# Reading a minibinder's interface with a DUF4276 protein

## The starting design

The starting design is a 64-residue minibinder that slots its fourth strand between two strands of its target, a DUF4276 family protein from Aphanizomenonaceae.

Target sequence: MKNVLEIILPKLIPEHISYICIPHQGKQDLCKSIPKKITAFRFKPETKFIIVHDQDSHDCIKLKSELLEICQNTENQNILIRIICHELESWFLGDLAAVEKAYVLKPQSLSHKQNKSKFRNPDQLNSAKAELRKLVTEYYPGTHSKAIAPYLSLTENKSRSFQIFLDGIKKILN

Starting binder sequence: EEEEEIIITVDNDEELRRLAEFARRNGFSFEVIRRRRRRGRRSFQLRIRYRSGDSNTIFIILFI

The predicted pose of the binder on its target:
């Protein structure tokens, strides 16, 4: 997650806007941190919060409700909550051309598969990570997510999860 | 007259490092005003100061 965010955020956030990414050690740690950070910045009204949570189960609706309740108790209107309900790799499967470039594969060797039913809607896959490992010789999430992220198209990705994430960031910037 | 401050508690060295770099990048001053140990984990209280006329928007991304 960190490597991908640190690569795409500079492409979305104007240069004059400062941002900081703070990683957490799970849901409990994040939930305790949110009110502390919002309270600490309460006197700088131009501060905006983006909360990103990776799904660790199929309870995305419950998780979103819990995070919304915490944020509503702070009464801050500058908060965006984004939950990735599928594996991060669904973003990569939404742009097989980016994967092809990162692995220095023969042109069209992966990108021609993008219109197959499996890859027209990668968010519906049970395990995007497993499907990605079938397409490439090896995949280590830390290393290879960093290699793929620079090539991700911000406009032409078959992952709705990715497009919704980008749209949310663009809206809170305004 | 126009200096504001942020008091923030951080629960580990990584968070401290990130906030210190963030303050430096933005020209904010910072200092550690309290160090504590809880269950073998270190926590810190930071003071970050900035000029109130600074209109820069700040994004805080909290993630897992």
């Amino acid at each position: 997650m960190k490597n991908v965010l640190e690569i795409i955020l500079p492409k979305l956030i104007p240069e004059h806007i400062s941002y900081i990414c703070i990683p957490h050690q799970g849901k409990q740690d994040l939930c305790k941190s949110i009110p502390k950070k919002i309270t600490a910045f309460r006197f700088k009204p131009e501060t905006k919060f983006i909360i990103v949570h990776d799904q660790d189960s199929h309870d995305c609706i419950k998780l979103k409700s819990e995070l919304l309740e915490i944020c509503q108790n702070t009464e801050n209107q500058n908060i965006l909550i984004r939950i990735i309900c599928h594996e991060l790799e669904s973003w990569f499967l939404g742009d097989l051309a980016a994967v092809e470039k990162a692995y220095v594969l023969k042109p069209q060797s992966l990108s021609h598969k993008q219109n197959k039913s499996k890859f027209r809607n990668p968010d519906q896959l049970n395990s995007a990570k497993a499907e990605l490992r079938k397409l490439v010789t090896e995949y280590y999430p830390g290393t290879h997510s960093k290699a793929i992220a620079p090539y991700l198209s911000l406009t032409e990705n078959k992952s709705r999860s990715f497009q919704i994430f980008l749209d949310g960031i663009k809206k809170i910037l305004n | 007259e126009e200096e504001e401050e942020i008091i923030i508690t951080v629960d580990n060295d990584e968070e401290l490092r990130r906030l210190a770099e963030f303050a430096r990048r933005n020209g904010f001053s910072f200092e550690v005003i309290r160090r504590r140990r809880r269950r073998g984990r270190r926590s810190f209280q930071l003071r970050i100061r900035y000029r109130s006329g600074d209109s820069n928007t700040i994004f805080i991304i909290l993630f897992i």

Binder residues 58 to 64 make backbone hydrogen bonds alternately to the target's Lys48–Val52 and Ser18–His24 stretches. The binder's helix lies over target Ser18–Pro23, and its first strand meets the target helix bearing Lys37, Ala40 and Phe41. All structures here are modeled, so every effect on binding is a prediction rather than a measurement.

## The first strand and the Lys44 loop

What does I6L do in the binder's first strand? The design is predicted to bind more weakly. Ile6 rests against target Ala40 and Phe41, whereas leucine touches Lys37 and Phe41, and the binder's helix loses hydrogen bonds to the target backbone. Isoleucine's beta-branched shape probably suits this strand better.

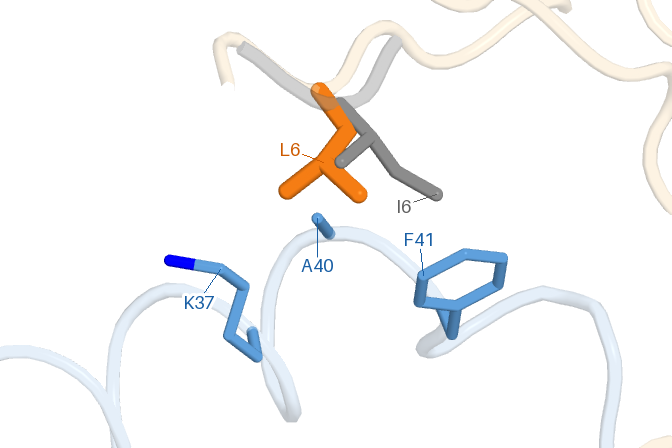
I6L near target Lys37, Ala40 and Phe41, with the old binder overlaid on the new pose (old side chain gray, new orange, target residues blue). Each close-up shows one of several predicted models, with close polar atoms joined by dashes; the text follows the consensus of the predictions, so the two can differ.

How does I58V fare at the start of the fourth strand? It is predicted to bind more tightly and is carried forward. The smaller valine trades contact with target Lys44 for Thr47 and adds a backbone hydrogen bond to Glu46, while binder Asp54 gains a salt bridge to Lys44. The strand may now sit closer.

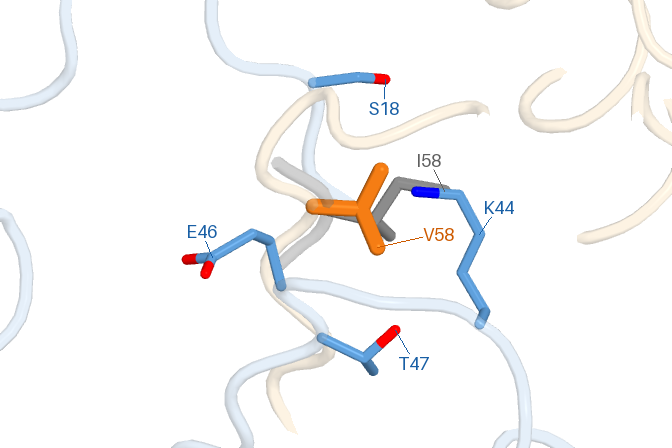
I58V with target Lys44, Glu46 and Thr47.

And F28W, in a binder loop? Tighter binding is predicted, so it joins I58V in the best design so far. Phenylalanine only grazes target Lys44, but tryptophan lies against it, plausibly because the larger ring reaches the lysine's hydrocarbon stem.

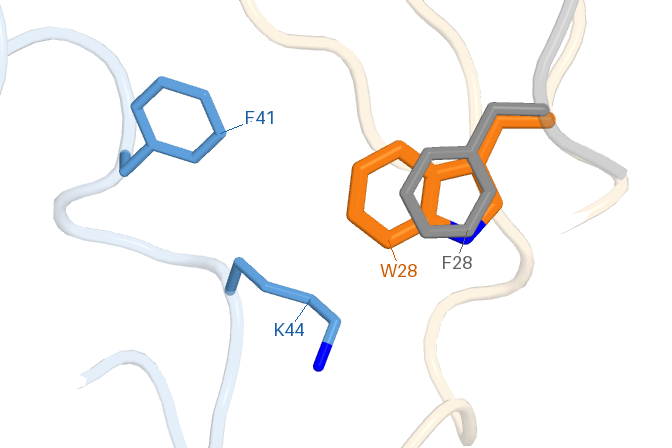
F28W with target Phe41 and Lys44.

## The fourth strand and the helix

What happens with R18M/F59Y/L62K? This design is predicted to bind much more weakly. Met18 gives up arginine's salt bridge to target Glu6 and hydrogen bond to Cys21. Tyr59 keeps its hydrophobic neighbors and adds a hydrogen bond to the backbone of target Leu173. Lys62 hydrogen-bonds to target His24 and Ser33, but brings positive charge near Lys37. That repulsion is a plausible cost, though the three mutations cannot be separated.

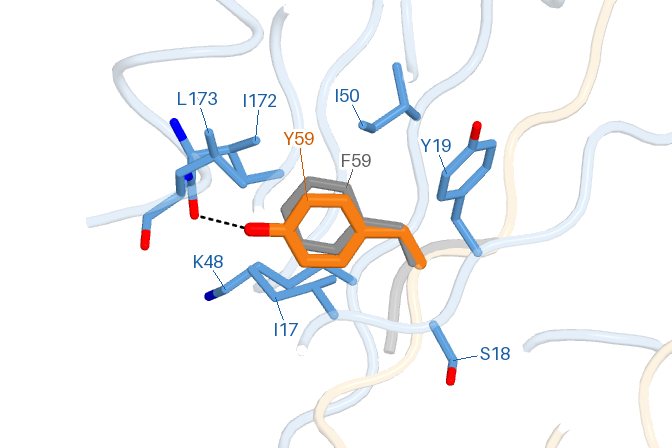
F59Y with target Ile17, Tyr19, Ile50, Ile172 and Leu173.

What about a ring in mid-strand, I61F? The design is predicted to bind about as tightly as the best so far and is not kept. Phenylalanine retains target Tyr19, Cys21 and Ile50 and also reaches Leu9, Ile13 and Ile169. There seems to be room here, but extra contacts bring no clear gain.

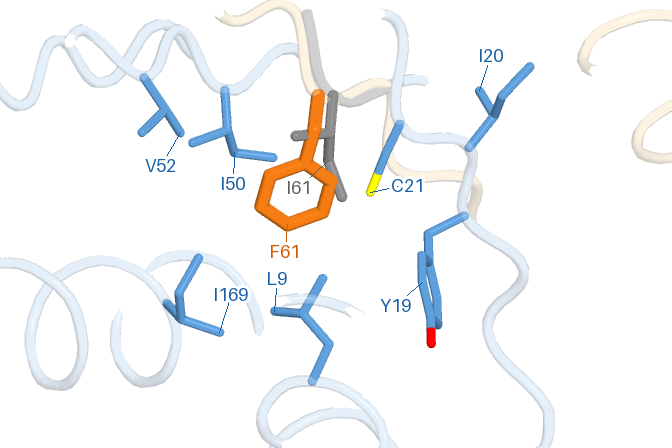
I61F among target Leu9, Tyr19, Cys21, Ile50 and Ile169.

How does the helix take R25F? Predicted binding is weaker. Binder Arg25 donates a hydrogen bond to the backbone of target Tyr19, which a phenyl ring cannot do. Phe25 finds no lasting contact and the binder adopts a different pose, suggesting that the bond helps position the helix.

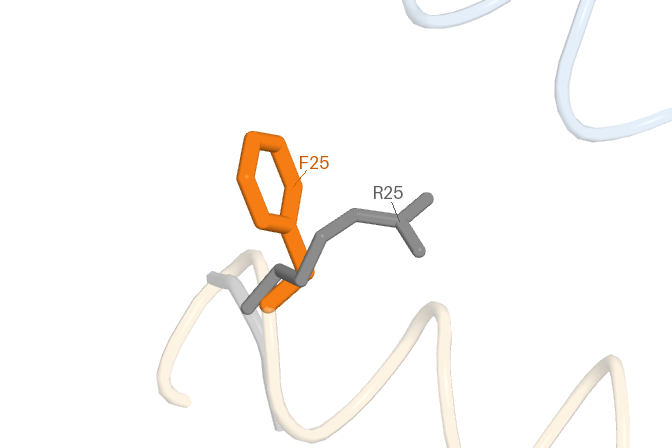
R25F, with the old binder overlaid on the new pose and no target residue close enough to draw.

What follows from F22I, one turn away? The design is predicted to bind much more weakly. Binder Phe22 covers target Ser18, Tyr19, Ile20 and Phe41, and isoleucine probably cannot span that surface. The model cannot place this binder reliably, so its new contacts are unknown.

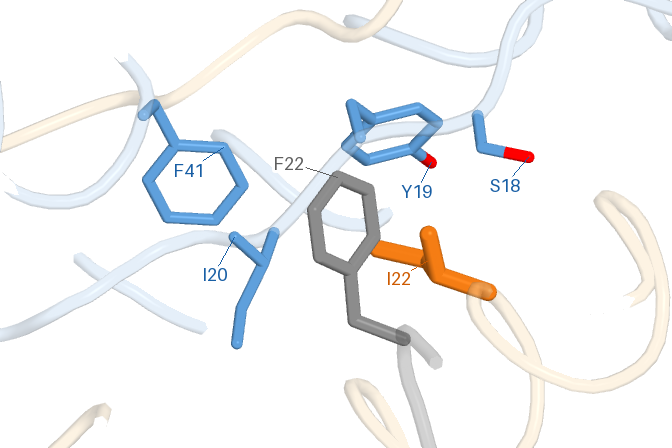
F22I with target Ser18, Tyr19, Ile20 and Phe41.

What does shortening an acid, E15D, do? Much weaker binding is predicted. Binder Glu15 leans on target Ile22 and forms a salt bridge with Lys37. Aspartate ends up by Phe43 and Lys44 in a different pose. Since the charge is unchanged, reach seems to matter.

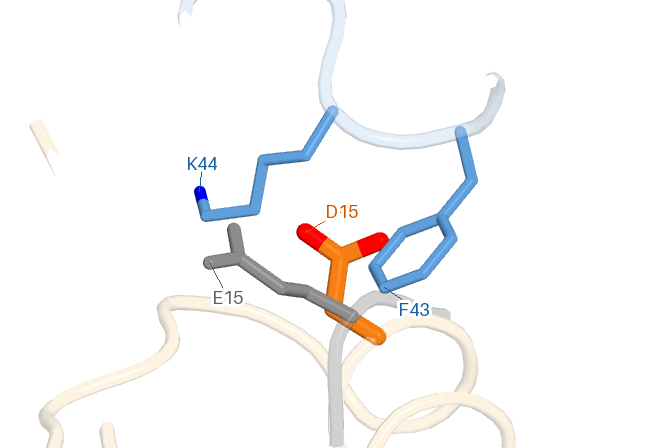
E15D near target Phe43 and Lys44, with the old binder overlaid on the new pose.

## The C terminus and the flanking contacts

Does I64L matter at the binder's tip? It is predicted to bind about equally well, and isoleucine stays. Leucine swaps target Leu30 for His24 while keeping Gly26, His53 and the backbone bond to Val52.

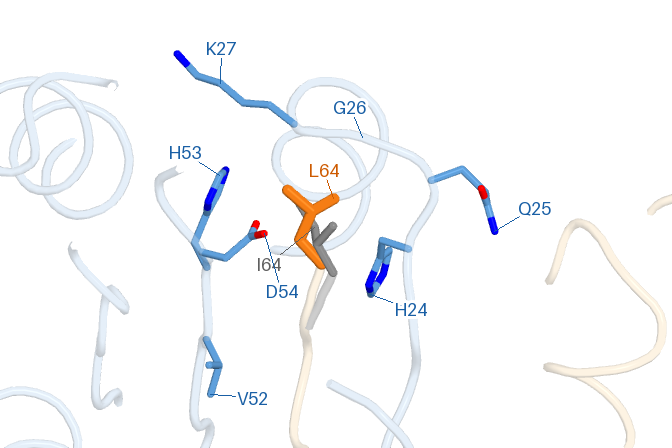
I64L with target His24, Gly26, Val52 and His53.

How does R18M/F22W/Y50E compare? This combination is predicted to bind more weakly. Trp22 keeps phenylalanine's contacts and adds hydrogen bonds to target Ser18 and Tyr19. Glu50 gains a salt bridge to target Lys44 but loses tyrosine's hydrogen bonds to the Phe43 and Lys44 backbone. Met18 touches only target Pro23. The losses may outweigh the gains, but no single mutation can be blamed.

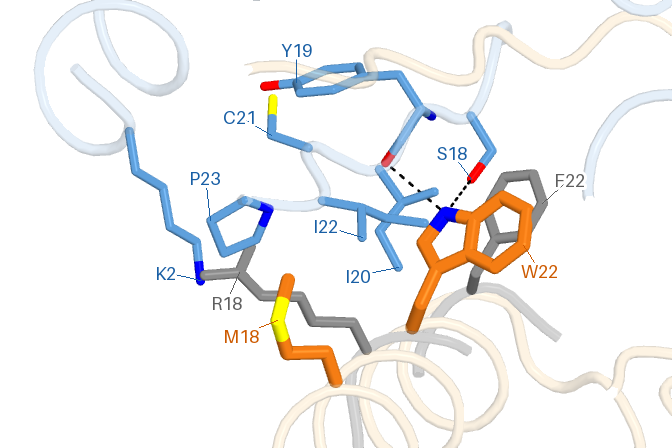
F22W and R18M with target Lys2 and Ser18 through Pro23.

What comes of L62W in the fourth strand? The prediction is for much weaker binding. Binder Leu62 sits among target Ile22, His24, Ile34 and Lys37. Tryptophan loses Ile22 but adds Leu30, Ser33, Phe49 and Ile51, while binder Phe22, Tyr50 and Asp54 lose contacts elsewhere. Its bulk may disturb the wider fit.

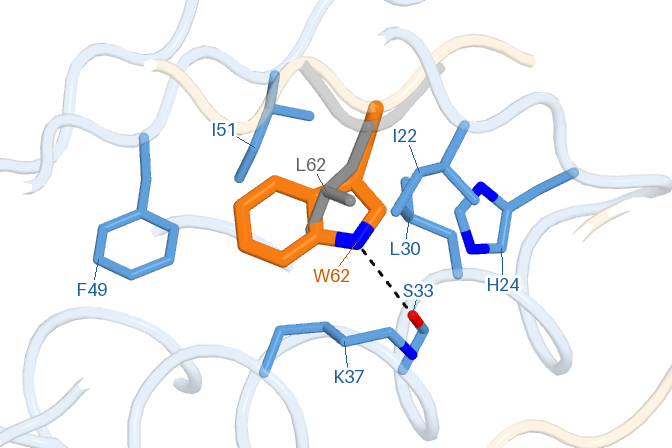
L62W among target Ile22, His24, Leu30, Ser33, Lys37, Phe49 and Ile51.

And Y50W, in the third strand? This design is predicted to bind more weakly. Tryptophan still touches target Lys44 but, like Glu50 earlier, lacks the hydrogen bonds to the Phe43 and Lys44 backbone. Tyrosine's hydroxyl is the likely missing piece.

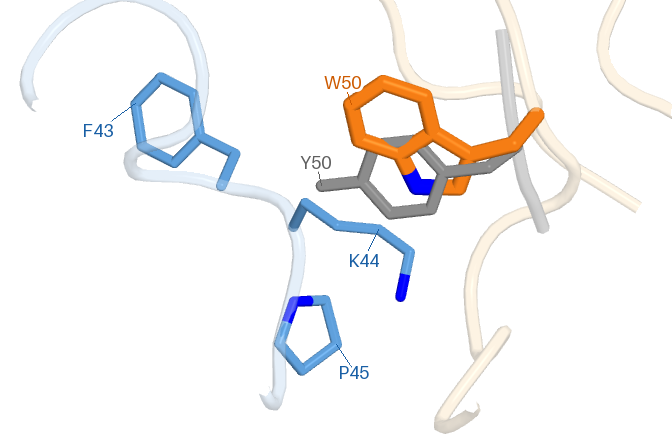
Y50W with target Phe43, Lys44 and Pro45.

What does R18Y do on the helix? It is predicted to bind much more weakly. Arginine's contacts with target Glu6, Ile20, Cys21 and Pro23 vanish, and tyrosine meets Phe43 in a different pose. A rigid ring may fit poorly where the helix crosses the target strand.

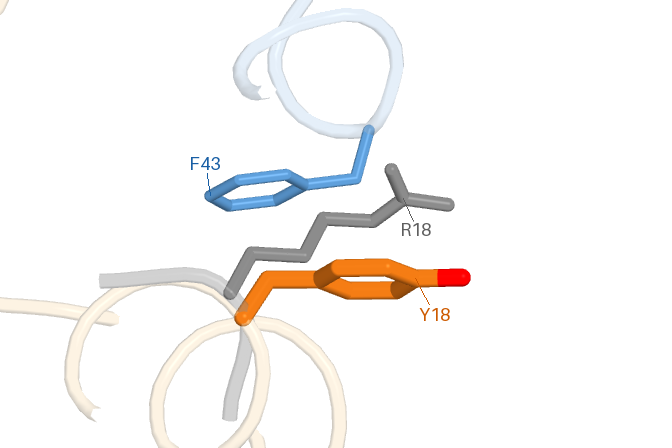
R18Y near target Phe43, with the old binder overlaid on the new pose.

How about a polar tip, I64H? Predicted binding is essentially unchanged, and the mutation is left behind. Histidine loses target Leu30 but hydrogen-bonds to the backbone of His24 and Gly26. The backbone bond to Val52 again survives, and may matter more than the side chain.

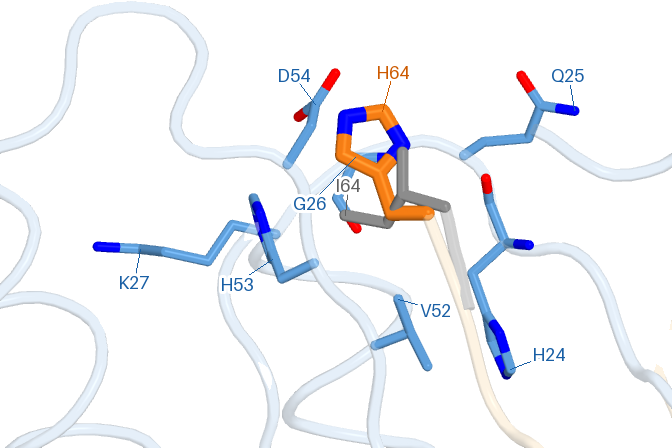
I64H with target His24, Gly26, Val52 and His53.

## The helix and strand around target Ile20–Pro23

What is the effect of E15M? The design is predicted to bind much more weakly. Methionine has length but no charge, so the salt bridge to target Lys37 goes, the pose shifts and Met15 touches Phe43. Together with E15D, this suggests that the position needs both charge and reach.

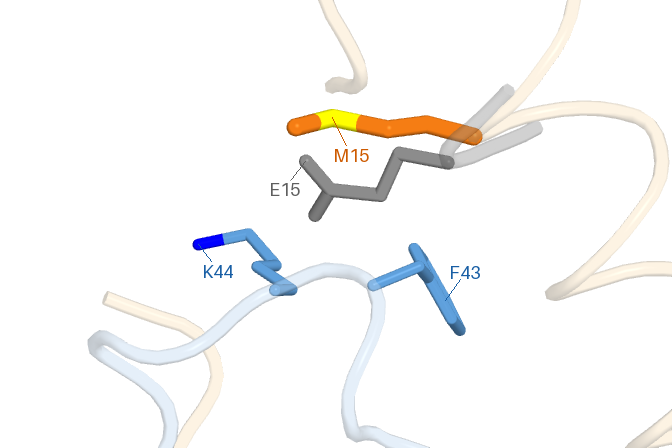
E15M near target Phe43 and Lys44, with the old binder overlaid on the new pose.

What happens with F63R? Much weaker binding is predicted, with no trustworthy placement of the binder. Phe63 occupies a largely hydrophobic pocket formed by target Met1, Lys2, Leu5, Cys21, Ile22, Pro23 and Val52. Burying a charge there is probably costly.

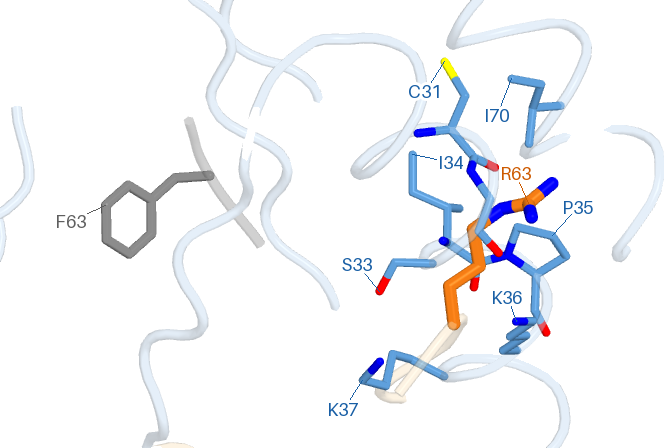
F63R, with the variant overlaid on the earlier design's pose and target Cys31 through Lys37 and Ile70 drawn.

And the opposite charge, F63D? This too is predicted to bind much more weakly. Aspartate leaves the pocket and takes up contacts with target Gly26, His53 and the Val52 backbone that belonged to binder residue 64, as though the strand's end has slipped. Neither charge appears able to replace the ring.

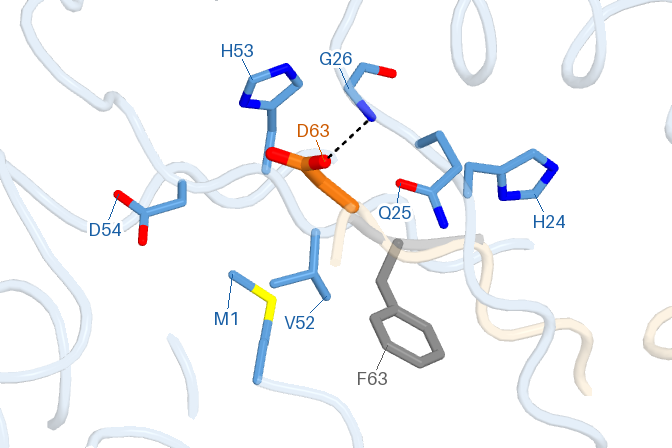
F63D with target Met1, His24, Gly26, Val52 and His53.

How does R18L/F59I/I64V fare? It is predicted to bind more tightly and becomes the best design so far. Leu18 keeps only target Ile20, giving up the Glu6 salt bridge but also removing a positive charge near Lys2. Ile59 gains target Ile13, loses Lys48, Ile172 and Leu173, and keeps its backbone bonds. Val64 retains isoleucine's contacts. Less repulsion and strand-friendly branching may help, but none of the three mutations can be credited alone.

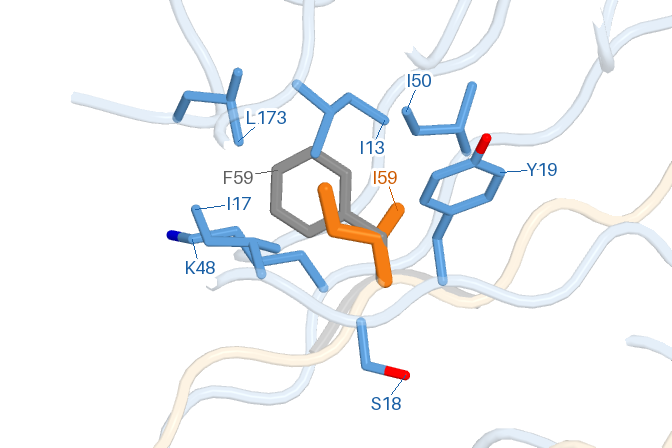
F59I with target Ile13, Ile17, Tyr19, Lys48, Ile50 and Leu173.

## The whole interface

The best design overall carries R18L/F28W/I58V/F59I/I64V. It is predicted to bind much more tightly than the starting design, and its interface is modeled with confidence.

Final binder sequence: EEEEEIIITVDNDEELRLLAEFARRNGWSFEVIRRRRRRGRRSFQLRIRYRSGDSNTVIIILFV

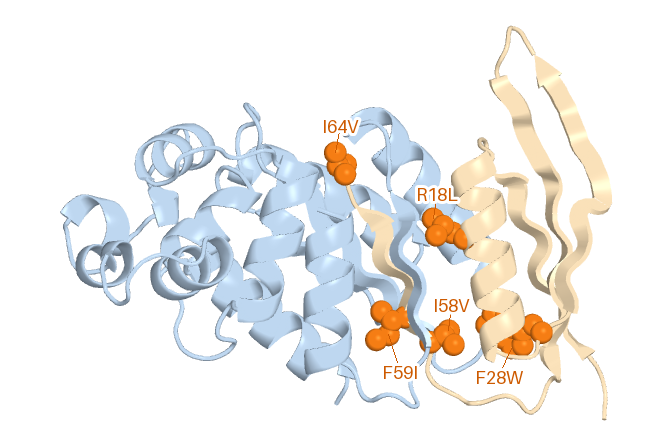
The final complex, with the target pale blue, the binder pale orange and side chains that differ from the start as orange spheres.

The predictions favor a hydrophobic strand at binder positions 58 to 64, backbone-bonded to the target on both sides. They favor valine at 58, leucine at 62 and phenylalanine in the pocket at 63. Positions 61 and 64 tolerate some variety, while isoleucine at 59 and leucine at 18 are supported only in combination.

Around that strand, the models prefer Ile6 against target Ala40 and Phe41, Glu15 reaching target Lys37, a ring at 22 over target Ser18–Ile20, and Arg25 bonding to the Tyr19 backbone. Binder Trp28, Tyr50 and Asp54 together hold target Lys44.

The predictions argue against charge at 63, tryptophan and possibly lysine at 62, tyrosine at 18, a shorter or uncharged residue at 15, and losing the ring at 22 or the hydrogen-bond donors at 25 and 50. Extra contacts alone do not ensure tighter predicted binding.